Biochemist: The target is ribonuclease M5 from an unclassified Mesoplasma: METSEIKGFQPAVVVVEGKTDSAKLKKIYGETIKVLETSGMGINREIINQIKTLGIDHQIIVFTDPDTPGKKIREIINQALEGEVYNAFIEKKDILKPGKIGIAEASDEAIIKAMGNLIIFDQHQSLTWKEYLDSGFFQPLIRKQICAYYHFDQLNNKTLFKWLNWMNLSAQEIQQILEESE
The starting nanobody, numbered sequentially along its chain, is: QVQLVESGGGLVQAGDSLRLSCAASGRTYGIYDMGWFRQALGKEREFVAVITSLGGSTYYTDSVKGRFTISRDNAKNTVYLQMNSLKPEDTAVYYCARSHPGRLDTLYDPEKYNYWGQGTQVTVSS

A model of the two together, with the target as the first chain:
Amino acid sequence: METSEIKGFQPAVVVVEGKTDSAKLKKIYGETIKVLETSGMGINREIINQIKTLGIDHQIIVFTDPDTPGKKIREIINQALEGEVYNAFIEKKDILKPGKIGIAEASDEAIIKAMGNLIIFDQHQSLTWKEYLDSGFFQPLIRKQICAYYHFDQLNNKTLFKWLNWMNLSAQEIQQILEESE
Amino acid sequence: QVQLVESGGGLVQAGDSLRLSCAASGRTYGIYDMGWFRQALGKEREFVAVITSLGGSTYYTDSVKGRFTISRDNAKNTVYLQMNSLKPEDTAVYYCARSHPGRLDTLYDPEKYNYWGQGTQVTVSS
Repeated sequence: METSEIKGFQPAVVVVEGKTDSAKLKKIYGETIKVLETSGMGINREIINQIKTLGIDHQIIVFTDPDTPGKKIREIINQALEGEVYNAFIEKKDILKPGKIGIAEASDEAIIKAMGNLIIFDQHQSLTWKEYLDSGFFQPLIRKQICAYYHFDQLNNKTLFKWLNWMNLSAQEIQQILEESE
Repeated sequence: QVQLVESGGGLVQAGDSLRLSCAASGRTYGIYDMGWFRQALGKEREFVAVITSLGGSTYYTDSVKGRFTISRDNAKNTVYLQMNSLKPEDTAVYYCARSHPGRLDTLYDPEKYNYWGQGTQVTVSS
């Protein structure tokens, strides 16, 4: 999966939901890292514009909680930005504290692993809905297998279809991933 | 796959300056810390400098602070090490290295870096 334009070693900014997430990242990576807080579901046009402005000379990493609000915030940002956006994913099973779902509650190791397995989203259309269905990706076991490979928590068909396109994956590429994962 | 290629080494006299370059080729997109390490004859590879991905911060080993500067040119996929006021003890093979964002307290550890260049020799005569 290569693009025709190769980005350089640009500095990055990490977009998180709130202050505790920011504090957690600064504890791991140092106080001087750039973190932008969306205020959770308080994300608005002003915050989106700040992210777009930073994206001119920074790589954007979206690292939100593995819950419904976190998924929505991730999708809002990725839908609004033009160009490549890096996405860090942490699974619910990696949250250390029962009843709390947030990256601030994950181990340092889980966060570092997520930051080492970034997934690029862009506004691609690499896969049609017909191809998605004909390839059998909608089937619960297959959908679960695809999600596990990318460390996504369970996604419905519409969301998975969207994210597969954002990753610029063809049906053949996904089939190859499924074959290699067995 | 990625290749890291160092250049700019050579033989110089104490007090001289050199600028090392580390060019990345192949699949270069991603978020990476970029570091310089060196290995003198008979010694272990040691940390020299790093430029971090998550804030563009730079860190140096004590013996090179104030003399060496790490920087990057994003458009050229290149990281530089400007070495001023060179001393004979700076003589070593200099290696460029790349890693995913790492804990602040592990940036100096060569075992944290996934990709390495082949190295460029710097020799400083007195």

Structural biologist: The structures and binding changes here are all computed predictions, not experimental observations.

Biochemist: What happens on changing the binder's tyrosine 29 to phenylalanine, in CDR1?

Structural biologist: Predicted binding is greatly reduced. Tyr29 rests against target Ile120, but with phenylalanine the nanobody has no reliable placement. Only a hydroxyl is removed, and that nonpolar contact doesn't explain why it matters.

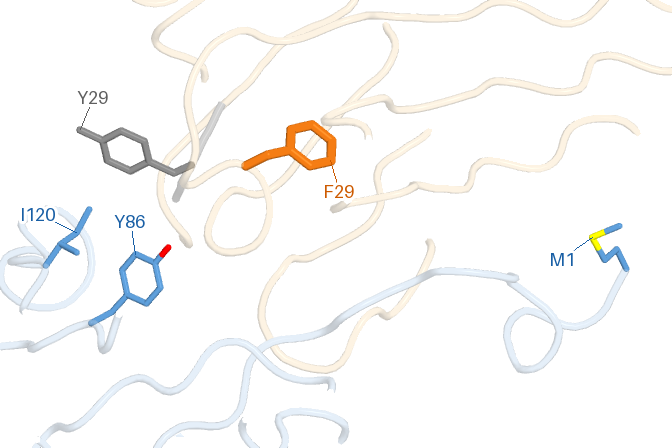
Tyrosine 29 to phenylalanine near target Tyr86 and Ile120, with the old side chain gray, the new one orange and target residues blue. In every panel, a dashed line is a polar contact in that particular model; the text follows the consensus of the predictions, so the two can differ.

Biochemist: And its neighbor, glycine 30 to leucine?

Structural biologist: The modelled interface deteriorates sharply. The binder's Gly30 hydrogen-bonds through its backbone to target Tyr86, whereas the variant finds no dependable pose. Leucine may be too bulky for such a close approach, or disfavor the backbone shape.

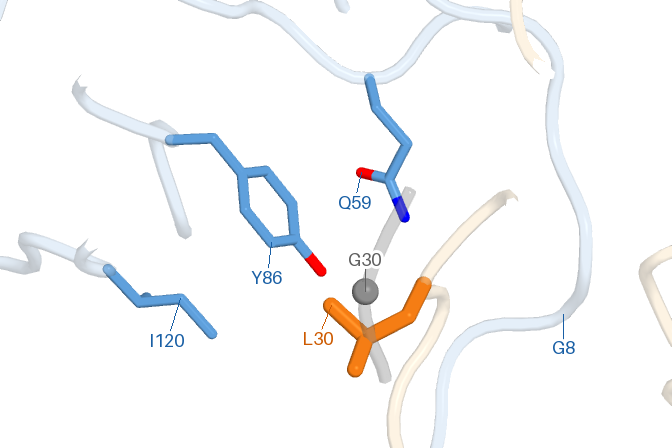
Glycine 30 to leucine, laid onto the earlier pose, near target Gln59, Tyr86 and Ile120.

Biochemist: What about isoleucine 31 to tyrosine?

Structural biologist: There is a large reduction in predicted binding. Ile31, also in CDR1, nestles among target Ala12, Gln59, Ile61, Tyr86 and Leu118. Tyrosine leaves the docking uncertain, probably because its ring overfills this mostly nonpolar site.

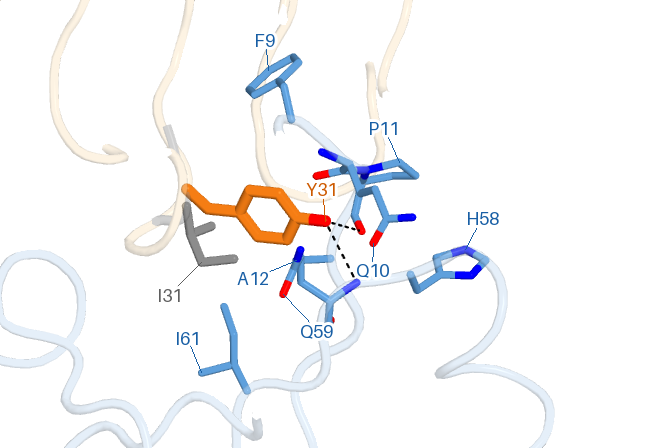
Isoleucine 31 to tyrosine near target Ala12, Gln59 and Ile61.

Biochemist: How does glycine 26 to leucine fare?

Structural biologist: Predicted binding is essentially unchanged. Neither residue makes lasting contact with the target from this part of CDR1, so the starting sequence remains the working design.

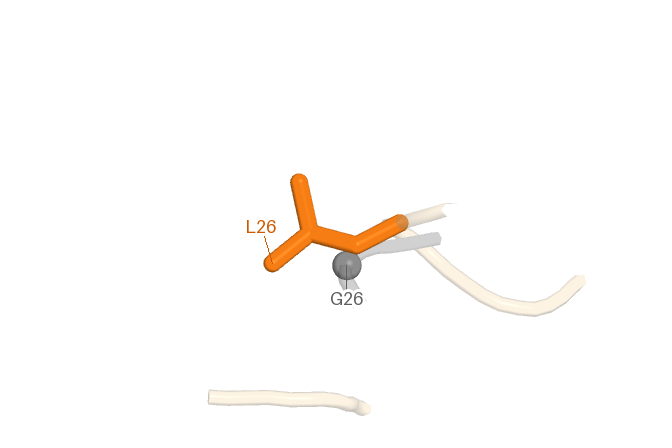
Glycine 26 to leucine, with no target residue close enough to draw.

Biochemist: And isoleucine 31 to leucine?

Structural biologist: The modelled interface deteriorates severely. Leucine still reaches target Ala12, Gln59, Ile61 and Leu118, but loses Tyr86. Since the two side chains are isomers, the site seems to depend on where the chain branches.

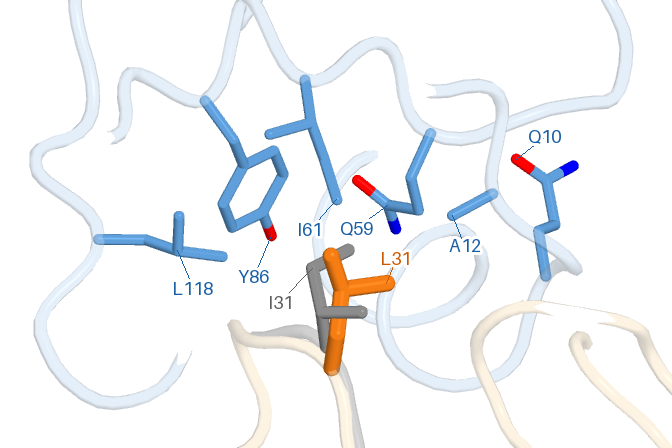
Isoleucine 31 to leucine among target Ala12, Gln59, Ile61, Tyr86 and Leu118.

Biochemist: What does methionine 34 to aspartate do?

Structural biologist: Predicted binding is improved. Met34, in CDR1, lies against target Phe9, while aspartate has no persistent partner on the target, so the contacts don't account for the gain. Asp34 joins the working design.

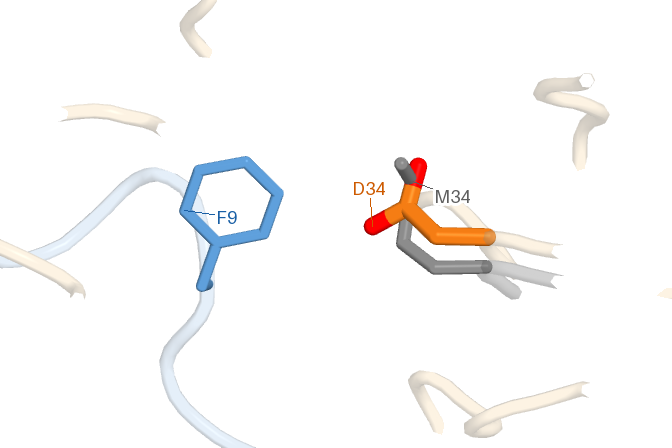
Methionine 34 to aspartate near target Phe9.

Biochemist: With Asp34 in place, what comes of isoleucine 31 to leucine?

Structural biologist: It reduces predicted binding here too. Leucine keeps target Ala12, Ile61 and Leu118 but gives up Gln59 and Tyr86, and the backbone hydrogen bond from binder Ser53 to target Ala12 disappears. A poorer fit here may unsettle CDR2 as well.

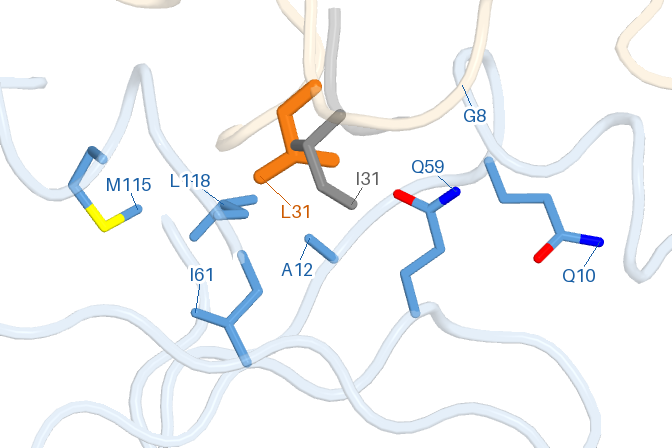
Isoleucine 31 to leucine near target Ala12, Gln59, Ile61 and Leu118.

Biochemist: In CDR3, what about arginine 103 to glycine?

Structural biologist: The modelled interface deteriorates. In the working design, Arg103 lies against target Asp108 and Ile112 and forms salt bridges with Asp108 and Glu109. Glycine merely grazes target Ile28, Tyr29 and Ile112, so the lost charge pairing and packing probably explain the drop.

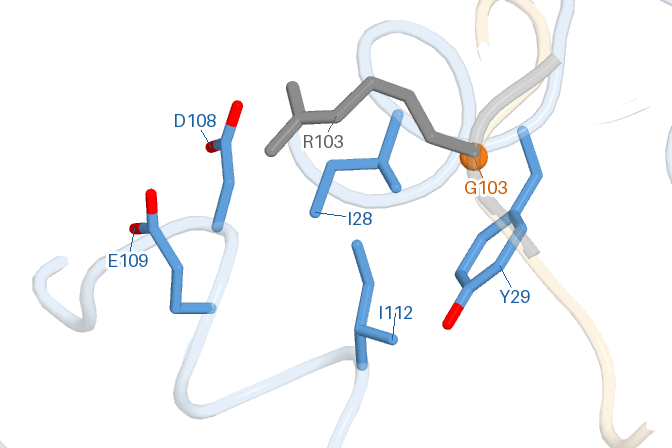
Arginine 103 to glycine near target Ile28, Asp108, Glu109 and Ile112.

Biochemist: And proline 101 to aspartate in the same loop?

Structural biologist: Predicted binding is reduced. Proline sits against target Tyr29, whereas aspartate only brushes that ring and Ile112, and the nanobody shifts. Binder Ile31 leaves target Ala12, Gln59 and Ile61 for Tyr29 and a backbone hydrogen bond with Met115, while binder Tyr29 gains one with Leu118. These new contacts apparently don't make up for losing a rigid, nonpolar residue.

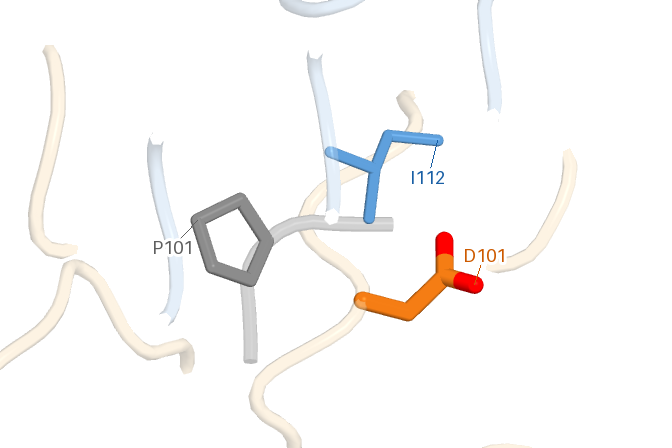
Proline 101 to aspartate near target Ile112, with the old binder laid onto the new pose.

Biochemist: What follows from glycine 55 to methionine, in CDR2?

Structural biologist: The modelled interface deteriorates. Methionine presses against target Thr32 and Ile33, which glycine hardly reaches, but the pose moves. Binder Leu54 and Arg72 gain backbone hydrogen bonds to target Ala12 and Lys7 respectively, and binder Ser71 meets Glu5. Meanwhile, binder Ile31 and Ser53 lose target Ala12, and Ser57 loses its hydrogen bond to Thr32. The added bulk seems to push the loop out of register.

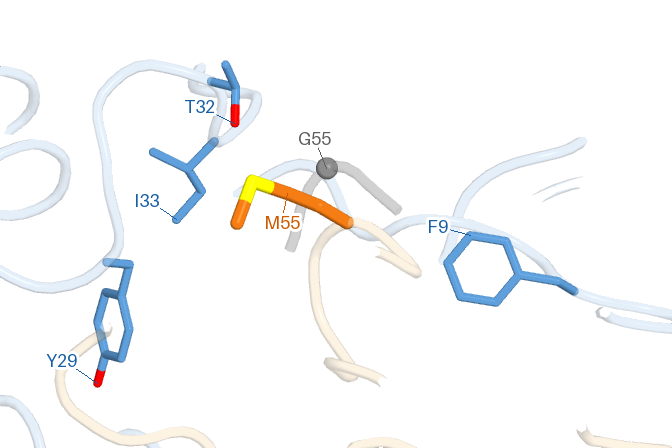
Glycine 55 to methionine near target Tyr29, Thr32 and Ile33.

Biochemist: And tyrosine 59 to phenylalanine, also in CDR2?

Structural biologist: That leaves predicted binding about unchanged. Tyrosine only skims target Thr32 and phenylalanine makes no consistent contact, so the hydroxyl seems to contribute little. The working design keeps Tyr59.

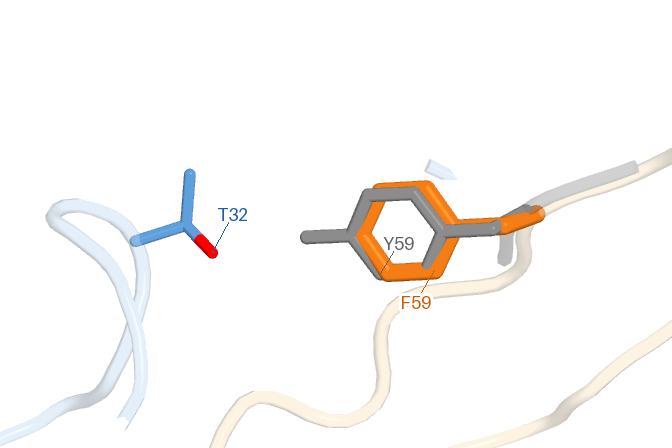
Tyrosine 59 to phenylalanine near target Thr32.

Biochemist: How about arginine 103 to isoleucine?

Structural biologist: Predicted binding is sharply reduced, and no convincing pose emerges. Isoleucine cannot replace the salt bridges to target Asp108 and Glu109, and nonpolar bulk beside those carboxylates may be costlier than glycine's empty space.

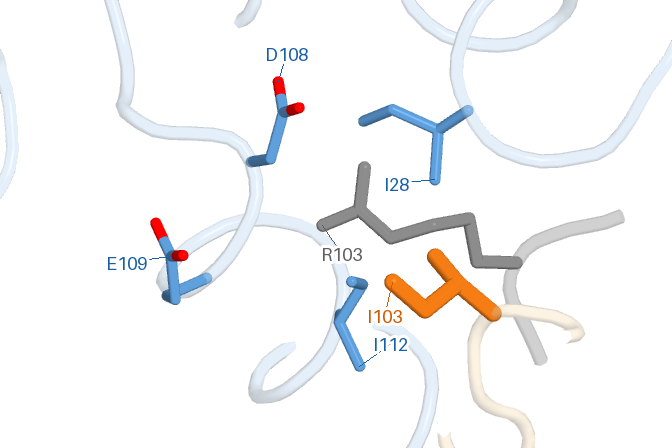
Arginine 103 to isoleucine near target Ile28, Asp108, Glu109 and Ile112.

Biochemist: And arginine 103 to histidine?

Structural biologist: Predicted binding is roughly unchanged. The salt bridges go, but histidine hydrogen-bonds to target Asp108 and fits against Ile28, Asp108 and Ile112, although binder Ile31 loses target Tyr86. A polar partner for Asp108, with some packing, seems sufficient. The working design retains arginine.

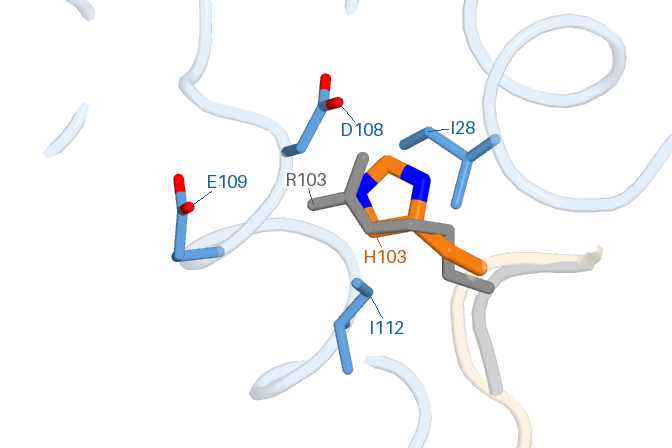
Arginine 103 to histidine near target Ile28, Asp108, Glu109 and Ile112.

Biochemist: What about histidine 100 to arginine, also in CDR3?

Structural biologist: The modelled interface deteriorates. His100 rests on target Gly116 and hydrogen-bonds to its backbone. Arginine keeps the contact without the bond, and binder Ile31 slips off target Ala12. The compact ring probably positions its donor better than a long, flexible chain can.

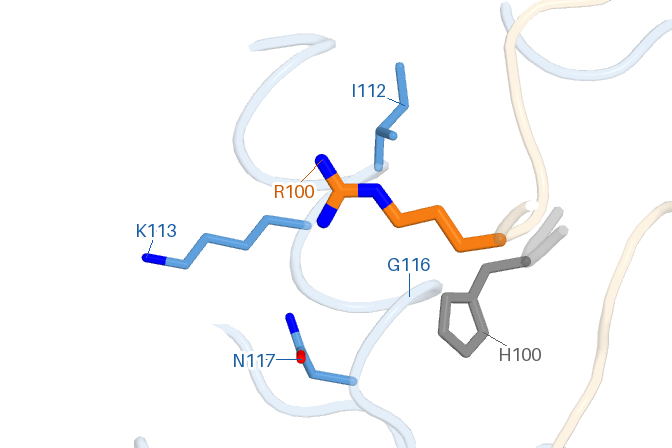
Histidine 100 to arginine near target Lys113, Gly116 and Asn117.

Biochemist: And arginine 103 to phenylalanine?

Structural biologist: Predicted binding is heavily reduced, with no trustworthy placement. Phenylalanine offers target Asp108 neither arginine's charge nor histidine's hydrogen bond, which suggests that histidine is tolerated for its polarity and that a ring alone won't do.

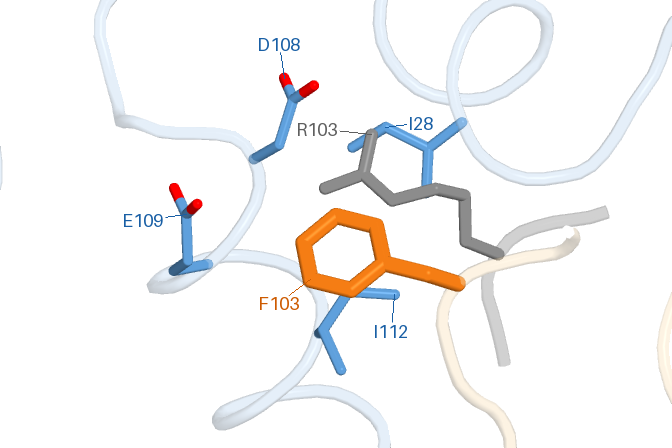
Arginine 103 to phenylalanine near target Ile28, Asp108, Glu109 and Ile112.

Biochemist: What does leucine 104 to valine do, next along CDR3?

Structural biologist: The modelled interface improves. In the working design, Leu104's only steady contact is a backbone hydrogen bond with target Ile28. Valine preserves it and also tucks against target Tyr29 and Gly30, perhaps because its shorter, beta-branched side chain fits closer. Val104 is carried forward.

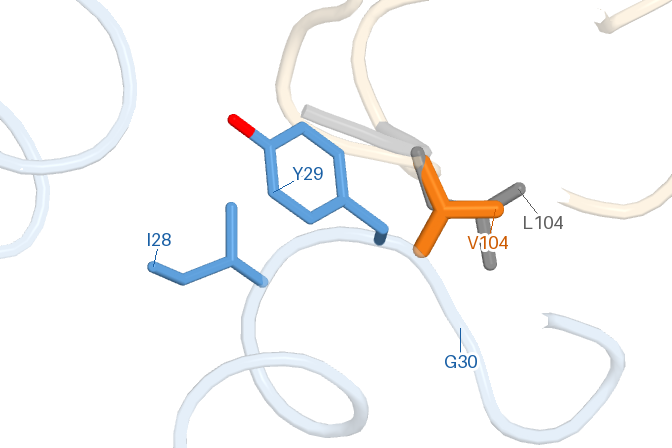
Leucine 104 to valine near target Ile28, Tyr29 and Gly30.

Biochemist: And threonine 52 to phenylalanine, in CDR2?

Structural biologist: Predicted binding is greatly reduced. Threonine lightly touches target Phe9, while phenylalanine lies against target Tyr29 and Ile33. Binder Tyr29 also gains contact with target Ile120, and Gly55 a backbone hydrogen bond to Ala12. Those gains don't explain the drop, though the ring may crowd binder Leu54, which uses the same patch.

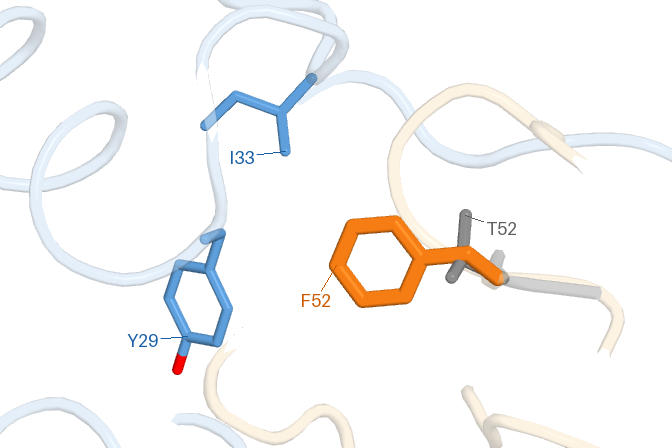
Threonine 52 to phenylalanine near target Tyr29 and Ile33.

Biochemist: Which design comes out best overall?

Structural biologist: The one combining methionine 34 to aspartate with leucine 104 to valine. Its predicted binding is greatly improved over the start, and its interface is modelled with confidence: QVQLVESGGGLVQAGDSLRLSCAASGRTYGIYDDGWFRQALGKEREFVAVITSLGGSTYYTDSVKGRFTISRDNAKNTVYLQMNSLKPEDTAVYYCARSHPGRVDTLYDPEKYNYWGQGTQVTVSS

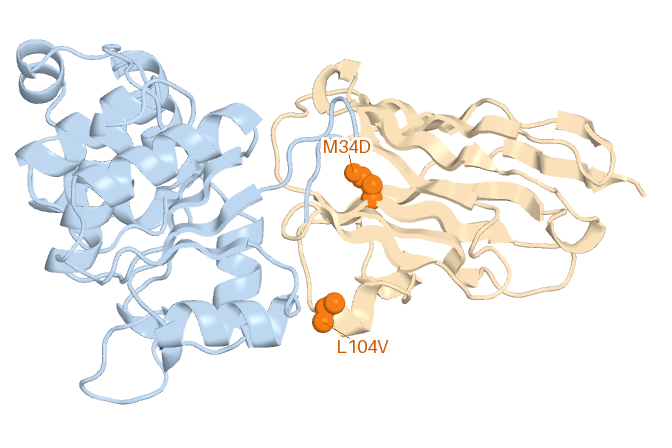
The final complex, with the target pale blue, the binder pale orange and side chains that differ from the start as orange spheres.

Biochemist: So what does this target want from a binder?

Structural biologist: The predictions favor closely fitting nonpolar side chains, supported by backbone hydrogen bonds. In CDR1, that means isoleucine at 31 against target Gln59, Ile61, Tyr86 and Leu118, with Tyr29 and Gly30 kept before it. Aspartate is preferred to methionine at 34, for unclear reasons.

In CDR2, Ser53 pairs with the backbone of target Ala12, Leu54 covers target Tyr29, Ile33 and Met115, and Ser57 hydrogen-bonds to Thr32. Binder Ile51 and framework residues Arg72 and Asn74 surround target Phe9. None of these is varied, so their preferences remain open.

In CDR3, the predictions favor histidine at 100 for the backbone of target Gly116, proline at 101 against target Tyr29, arginine or histidine at 103 for Asp108, and compact valine at 104 against target Tyr29 and Gly30. They disfavor added bulk at binder positions 30, 52 and 55, leucine or tyrosine at 31, and glycine or nonpolar side chains at 103, facing the target's acidic patch.